# Editing a minibinder against a pyridoxamine 5'-phosphate oxidase N-terminal domain-containing protein

Target, a pyridoxamine 5'-phosphate oxidase N-terminal domain-containing protein: MVMTDEMMKAVENDLVFFATSTADGVPNVVPIGFAKPIDSEHILIVDNYMHKTHENLEKNPEAALVVKDAKKCPYQFKGKVEIFESGKIFDDAVEWVTNVMSKQPKAAMLMTVEKIYSVQPGPDAGKQVD

Starting minibinder: GEEIYEVPVTMQNGEKAIVVIIARDGKIVLMMVDRGSRIDYAASPEGDDEANNQFIDYYIRQIKPEDRKEVKEIVTKNQ

Modelled complex:
């Protein structure tokens, strides 16, 4: 599934809400201050402060993400998350965060977008757009 | 023990603002982005620590890059 340019711009420039769950389905939702697409299929989400979110992703890779401004980006992004604590994905996250905050991330979360659903009112509401 | 910082900044959208930070015992207890007619809170003493820190990150990213230095230093010093 491929994010459009408008989706990608919204994910990078707005506050995002990131949903994870325990292996038995207890949900957790948090705001994320550092998230951006790295290409049309992948979203980088930086772990600066995560506790429950990181713990959930170690046992259950499923996640969902929405953008705060639903008028601009009326979509739900769903997929699986890989956790990186070294290597290129992690190094790119470190570079990005340290240019902004002078802070060392704990990890980089790479979400592979598998499904995108529209929540825009109208004939396409609730439909998978891929 | 409180320190109060007032840092004038330009936001990425061109608006002028004052970032007000109150730190107590090496911890940020309040952070506001004061645009005059509107005040946004990035952190408050009642807030969850993870949520406060995520909003602090978000609002720092909304400051023009060239105006972030002083705010970044204050935040780093008080984490």
């Amino acid at each position: 599934m491929v994010m459009t340019d408008e989706m990608m711009k919204a994910v990078e420039n707005d506050l995002v809400f990131f949903a994870t769950s325990t292996a038995d389905g207890v949900p957790n939702v948090v705001p994320i201050g550092f998230a951006k697409p790295i290409d049309s299929e992948h979203i980088l989400i930086v772990d600066n402060y995560m506790h429950k979110t990181h713990e959930n992703l170690e046992k259950n890779p499923e996640a969902a993400l929405v953008v705060k401004d639903a008028k601009k980006c009326p979509y739900q992004f769903k997929g699986k998350v890989e956790i990186f604590e070294s290597g290129k994905i992690f190094d790119d996250a470190v570079e990005w965060v340290t240019n902004v905050m002078s802070k060392q991330p704990k990890a980089a979360m790479l979400m592979t977008v598998e499904k995108i659903y529209s929540v825009q009112p109208g004939p396409d509401a609730g439909k998978q757009v891929d | 023990g409180e320190e109060i910082y007032e840092v004038p900044v330009t936001m990425q959208n061109g608006e002028k603002a004052i970032v007000v930070i109150i730190a107590r015992d090496g911890k940020i207890v309040l952070m506001m982005v004061d645009r005059g007619s509107r005040i946004d809170y990035a952190a408050s003493p009642e807030g969850d620590d993870e949520a406060n820190n995520q909003f602090i990150d978000y609002y720092i990213r909304q400051i023009k890059p060239e105006d972030r230095k002083e705010v970044k230093e204050i935040v780093t010093k008080n984490q």

All structures and binding outcomes here were predicted by computation, and none was measured.

## Step 1: A51V+K72V

With A51V+K72V, predicted affinity improved greatly over the starting design. In binder helix 1, A51 had no consistent target contact, whereas valine reached target P31. In helix 2, K72 had touched target V100 and M101 and hydrogen-bonded to the V100 backbone, while V72 kept only the M101 contact.

Both valines met nonpolar partners, which plausibly helped, though neither could be credited alone. This variant became the parent sequence, the best design so far and the base for further edits.

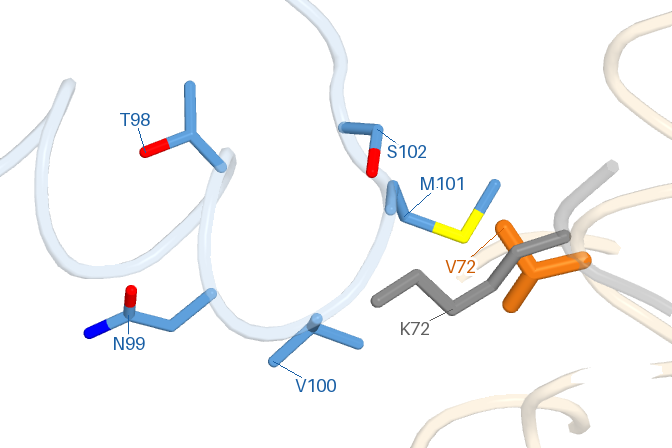
K72V beside target V100 and M101, with the old side chain gray, the new one orange and target residues blue. These views use one predicted model apiece and draw its polar contacts as dashes; the text follows the consensus of the predictions, so the two can differ.

## Step 2: E50W+F55W

The modelled effect of E50W+F55W was a large drop in target engagement relative to the parent sequence. In binder helix 1, position 50 left target Y49 for V30, P31 and M50, while position 55 kept target L15 but traded P31 for K68. Binder V51 also lost target P31, and binder D57 lost its hydrogen bond to target N48. The bulky rings probably disturbed the fit of the helix, and both were dropped.

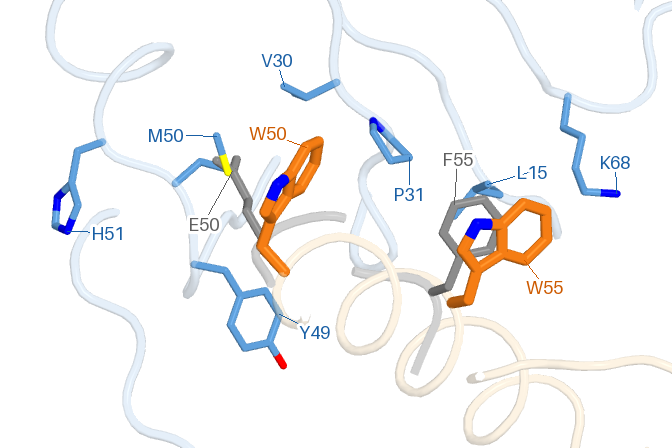
E50W+F55W among target L15, V30, P31, Y49, M50 and K68.

## Step 3: V51M+Q54M

V51M+Q54M appeared to impair predicted binding and was not kept. Binder Q54, in helix 1, had rested against target P31, I32 and Y49 while hydrogen-bonding to the G33 backbone. Both methionines reached target V30, but M54 gave up I32 and the G33 bond. Losing that polar anchor may have outweighed the added nonpolar contact.

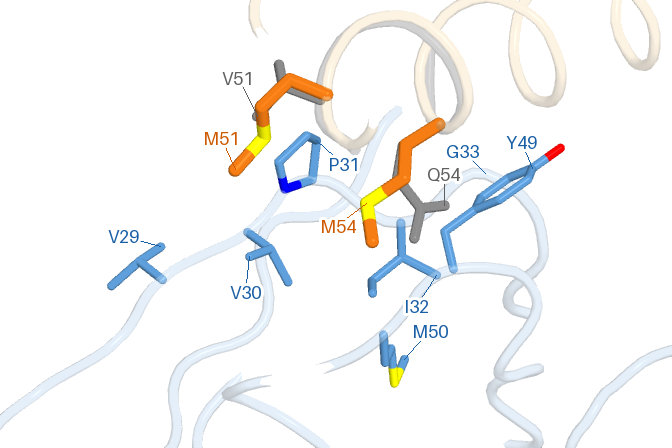
V51M+Q54M near target V30, P31, I32, G33 and Y49.

## Step 4: Q62K+R68L

The computed interaction with the target suffered under Q62K+R68L, so the parent sequence stayed. Binder Q62 in helix 1 had only grazed target N13, and lysine formed a hydrogen bond to that residue's backbone. In helix 2, however, R68 had lain against target V100, which the shorter leucine hardly reached. Reach at position 68 may have mattered more than the new bond.

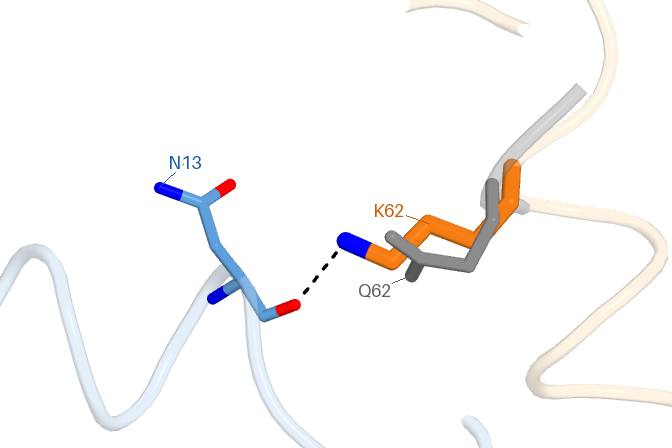
Q62K next to target N13.

## Step 5: Y58R+R61H

Given Y58R+R61H, weaker binding was expected, and the pair was set aside. In binder helix 1, R58 exchanged tyrosine's packing against target D14 and L15 for backbone hydrogen bonds to V11, E12, D14, G33 and A35. Binder R61 had bonded to the target E12 and G33 backbones while lying against F34 and W96, but histidine kept only E12 and W96. Binder D57 also lost its bond to target N48. The new hydrogen bonds apparently did not repay these losses.

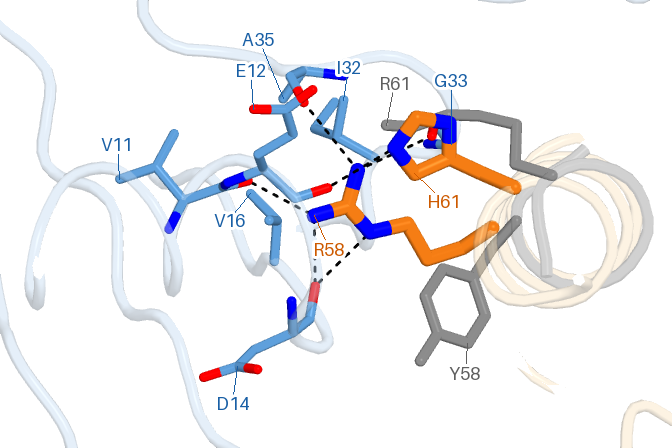
Y58R+R61H with target V11, E12, D14, G33 and A35.

## Step 6: R61K+T76W

With R61K+T76W, predicted affinity fell far below that of the parent sequence, which was retained. Binder K61 preserved the backbone bonds to target E12 and G33 but lost W96, and binder D57 lost target G33. In helix 2, W76 reached target S102, where threonine had made no lasting contact. Lysine lacks arginine's flat guanidinium group, which may suit the aromatic W96, although the added bulk at position 76 could also have hurt.

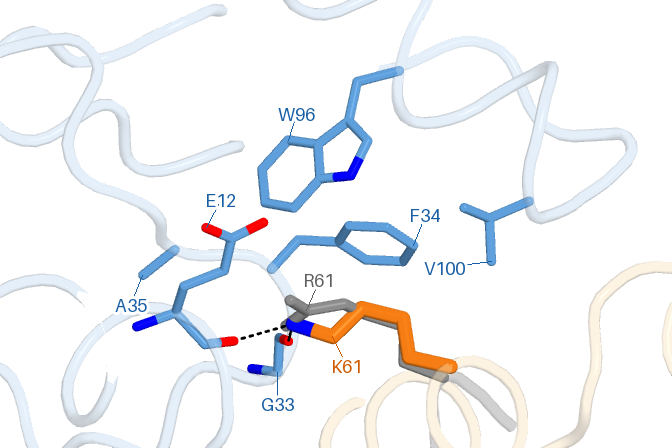
R61K with target E12, G33, F34 and W96.

## Step 7: N53D+R61E

N53D+R61E sharply reduced modelled target engagement and was discarded. In the parent sequence, N53 of helix 1 leaned on target Y49, and R61 bonded to the target backbone. The variant could not be placed reliably, so its contacts were unknown. Glutamate cannot ordinarily donate hydrogen bonds to backbone carbonyls, and its charge might have been unwelcome near target E12.

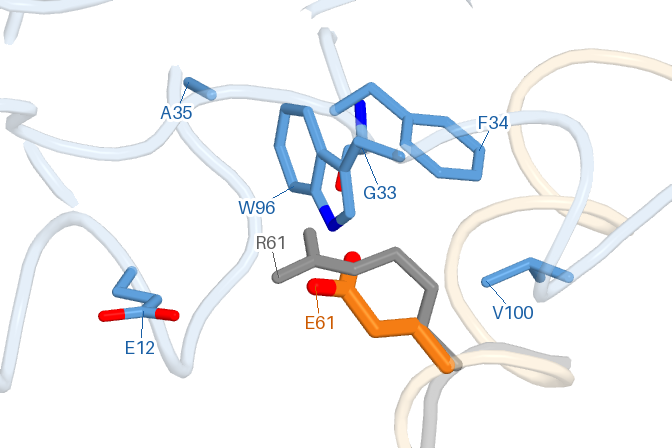
R61E shown with target E12, G33, F34 and W96.

## Step 8: Y58I+R61Y

Y58I+R61Y appeared to impair predicted binding severely and was not carried forward. No trustworthy binding arrangement emerged here either. The edits removed the binder ring that had covered target D14 and L15, along with the arginine that had bridged target E12 and G33. Either loss could have contributed.

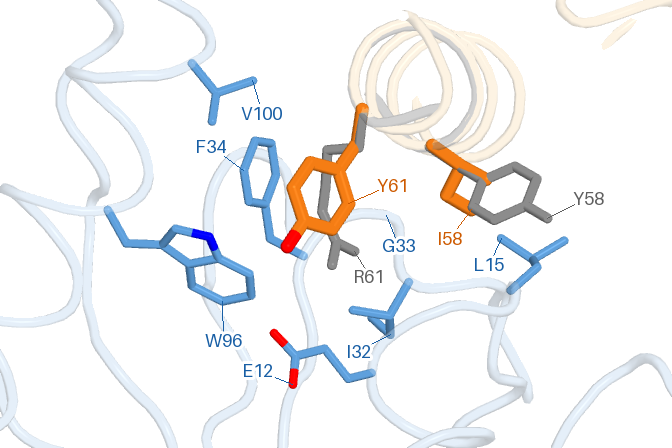
Y58I+R61Y overlaid on the earlier design's pose, near target E12, L15, G33, F34 and W96.

## Step 9: F55L

The computed interaction benefited from F55L, which entered the parent sequence. Leucine touched target L15 and P31, just as phenylalanine had, and nearby binder Y58 gained a hydrogen bond to the target L15 backbone. As a lone edit, F55L could take the credit. The smaller side chain probably fitted this nonpolar patch more comfortably, a reading consistent with the tryptophan variant in step 2.

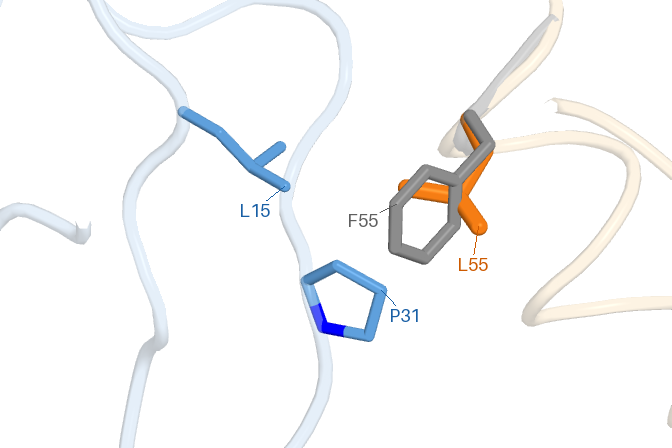
F55L beside target L15 and P31.

## Step 10: E50V+N53F

Given E50V+N53F, much weaker binding was expected, and neither edit was kept. Binder E50 and N53 had both touched target Y49. F53 still did, but V50 found no stable partner. The losses spread further, as binder L55 left target P31, and binder Y58 and Q79 lost their hydrogen bonds to target L15 and K103, respectively. The more hydrophobic pair seemed to have unsettled the wider interface.

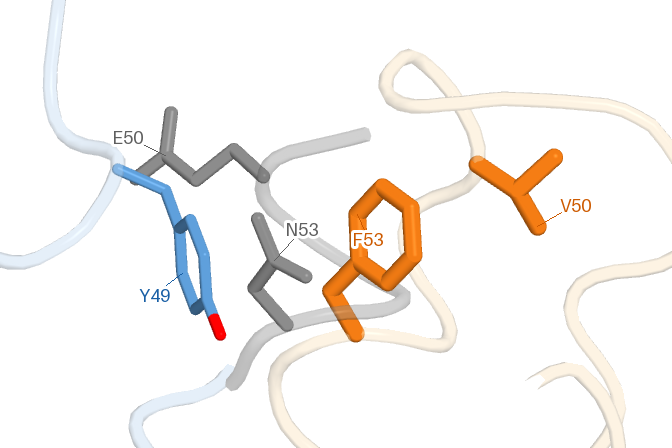
E50V+N53F at target Y49, with the old binder overlaid on the new pose.

## Step 11: R61M+T76S

With R61M+T76S, predicted affinity dropped steeply, leaving the parent sequence in place. Binder M61 lay against target F34, W96 and V100 but made no bonds to the E12 and G33 backbones, and binder D57 lost target G33. Position 76 only brushed target S102 before and after. That pointed to position 61, where nonpolar contact alone was probably insufficient.

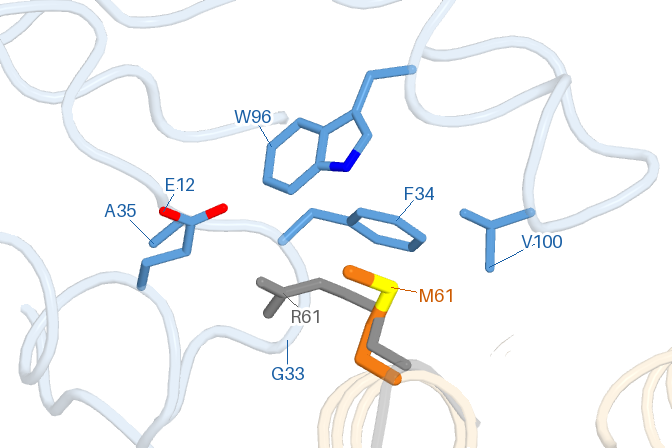
R61M among target E12, G33, F34, W96 and V100.

## Step 12: Q54E+Y58F

The modelled effect of Q54E+Y58F was improved target engagement, and both edits joined the parent sequence. Binder E54 retained glutamine's contacts with target P31, I32 and Y49, plus the G33 backbone bond. Binder F58 stayed against target D14 and L15 but, lacking a hydroxyl, lost the L15 backbone bond. Binder D57 also lost target G33, and binder Q79 lost its bond to target K103.

These contacts did not explain the gain, though they suggested that the hydroxyl at position 58 was dispensable.

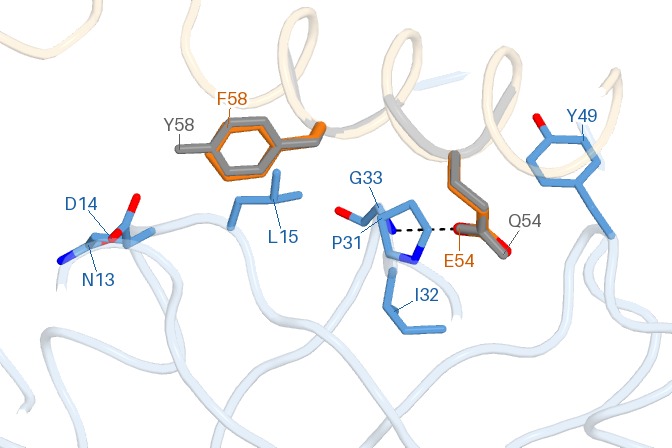
Q54E+Y58F with target D14, L15, P31, I32, G33 and Y49.

## Step 13: V51R

V51R appeared to leave predicted binding about the same, so the parent sequence kept valine. V51 had sat against target P31, which arginine only skimmed. Tolerance of such a different side chain suggested that this contact contributed little, at least in this background.

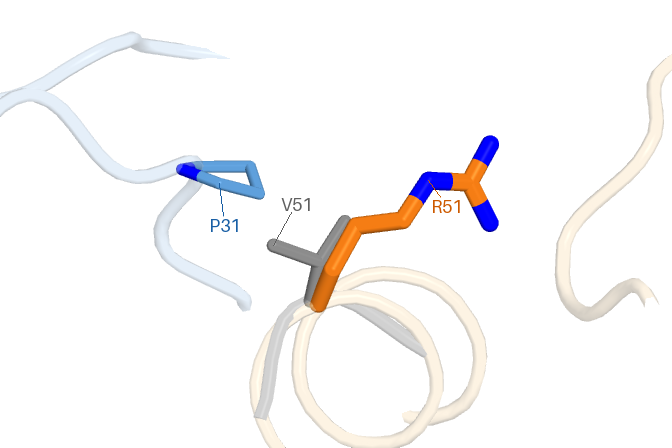
V51R next to target P31.

## Step 14: E50D+R61H

The computed interaction suffered badly with E50D+R61H, and the pair was dropped. Binder D50 kept target Y49 and added a hydrogen bond to target H51. Binder H61 touched target F34, W96 and V100 and bonded to the G33 backbone, but lost E12, while binder R68 lost target V100. As in step 5, histidine failed to bridge E12 and G33, probably because it was too short.

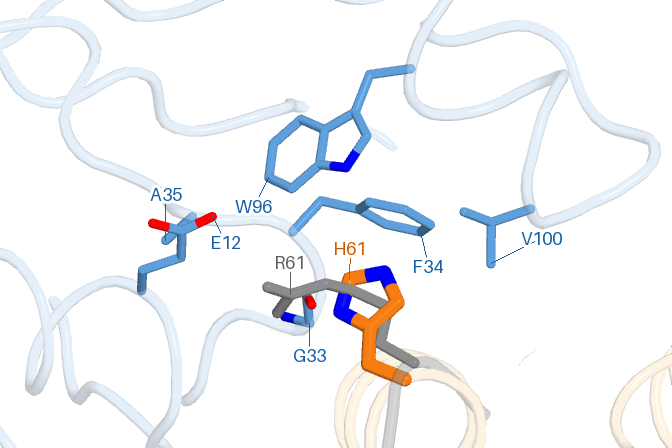
R61H with target E12, G33, F34, W96 and V100.

## Step 15: N53W

Given N53W, binding was expected to weaken, and asparagine stayed. Tryptophan touched target Y49 as asparagine had, and binder D57 even gained a hydrogen bond to target N48. The contacts offered no clear reason for the decline, although the much larger side chain found no additional partner.

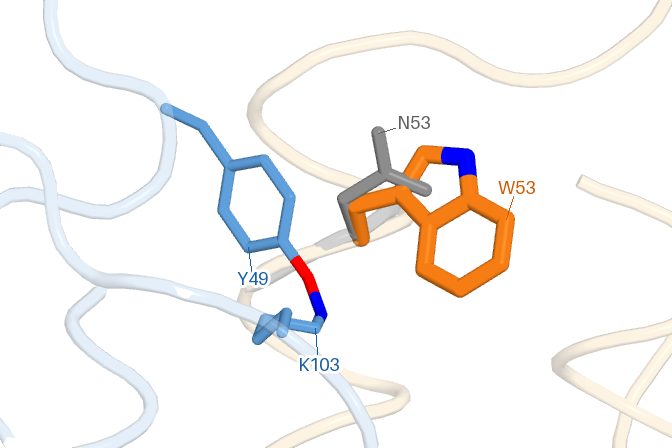
N53W near target Y49 and K103.

## Step 16: N53Y

With N53Y, predicted affinity was lower than that of the parent sequence, and the edit was rejected. Tyrosine also simply preserved the contact with target Y49. Together with step 15, this suggested that binder position 53 suited a compact polar residue better than a ring, even opposite an aromatic partner.

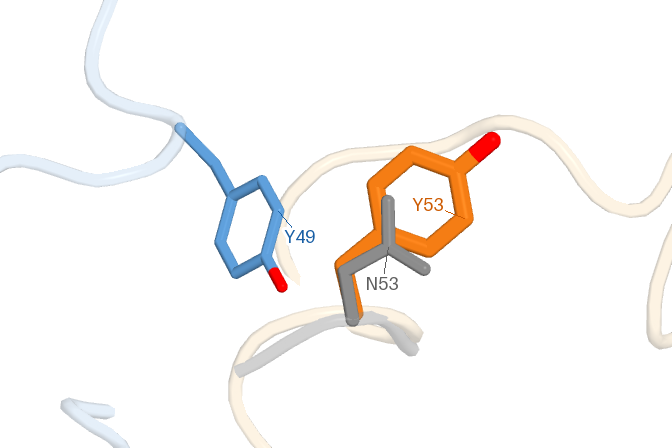
N53Y beside target Y49.

## Step 17: V51M+N53I

V51M+N53I greatly reduced modelled target engagement and was not adopted. Binder M51 and I53 kept their respective target partners, P31 and Y49. Binder D57 gained target M101, but binder L55 lost target P31, as in step 10. Methionine might have crowded that proline, or the branched isoleucine might have shifted the helix, and this pair could not separate the two.

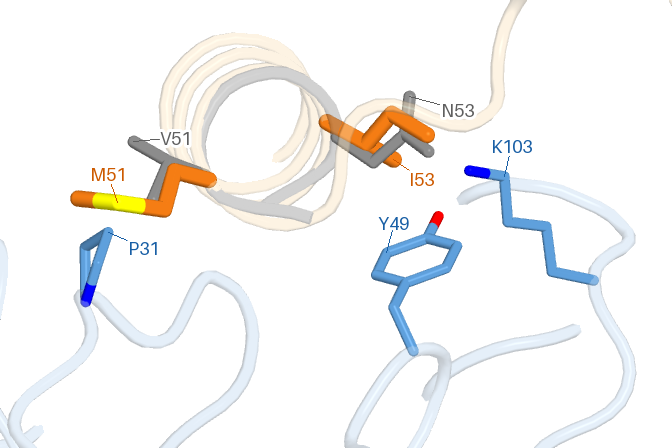
V51M+N53I with target P31, Y49 and K103.

## Step 18: E54Q+R68N

E54Q+R68N appeared to impair predicted binding, so the parent sequence stood. Restoring glutamine left binder position 54 with the same contacts, and binder D57 gained a bond to target N48. Binder N68 scarcely reached target V100, echoing leucine in step 4. Shortening R68 was a plausible cause, but reversing Q54E could also have counted.

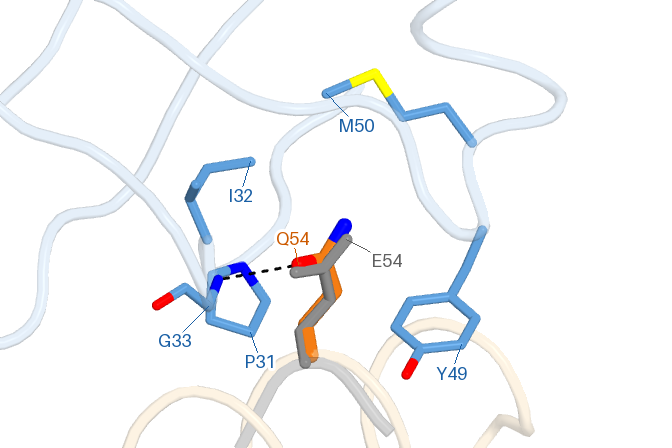
E54Q among target P31, I32, G33 and Y49.

## Step 19: E50R+E54R

The computed interaction suffered heavily with E50R+E54R, and both edits were discarded. Binder R50 kept target Y49 and hydrogen-bonded to H51. Binder R54 formed a salt bridge with target D47 and reached V30, but abandoned I32 and the G33 backbone, while binder V51 lost target P31. As in step 3, new contacts apparently could not make up for disturbing position 54.

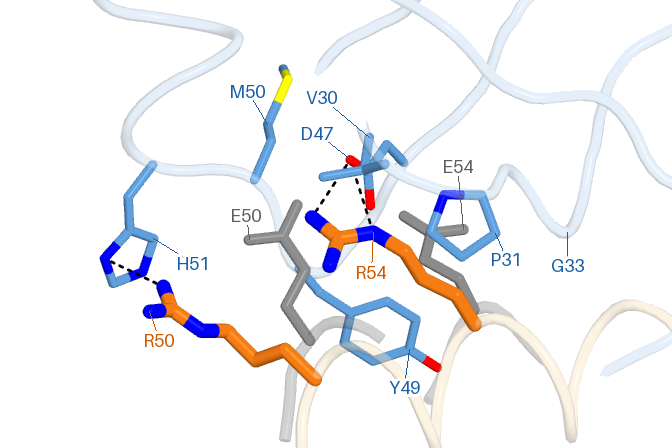
E50R+E54R with target V30, P31, G33, D47, Y49 and H51.

## The final design: A51V+Q54E+F55L+Y58F+K72V

The best design overall came from step 12 and carried the edits of steps 1, 9 and 12. It was predicted to bind far better than the start, with a confidently modelled interface.

Final sequence: GEEIYEVPVTMQNGEKAIVVIIARDGKIVLMMVDRGSRIDYAASPEGDDEVNNELIDFYIRQIKPEDRKEVVEIVTKNQ

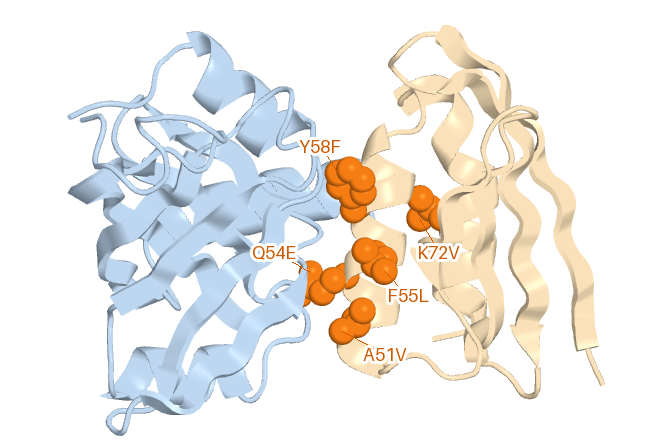
The whole final complex, with the target pale blue, the binder pale orange and side chains that differ from the start as orange spheres.

## What this target wants from a binder

The predictions favored an interface carried by binder helix 1, with arginine at position 61 bridging the target E12 and G33 backbones and lying against F34 and W96. Every variant that replaced it fared worse, although each carried a second edit. Position 54 did best with a side chain that hydrogen-bonded to the target G33 backbone, and glutamate there paired well with phenylalanine at 58, over target D14 and L15.

At position 55, leucine was favored over phenylalanine against target L15 and P31. Around target Y49, the favored binder residues were polar: E50, N53 and D57. D57 also formed a salt bridge with target K103 in the final model, but was never edited. Position 51 accepted valine or arginine. Target V100 was best met by the long binder R68, and target M101 by binder V72 and the untested I60.

The predictions argued against large rings at position 53 and, less directly, against replacing R61, shortening R68, putting methionine or arginine at 54, or placing tryptophans at 50 and 55. They generally favored preserving the bonds from positions 54 and 61 to the target backbone, with modest nonpolar side chains nearby, over adding bulk or extra hydrogen bonds.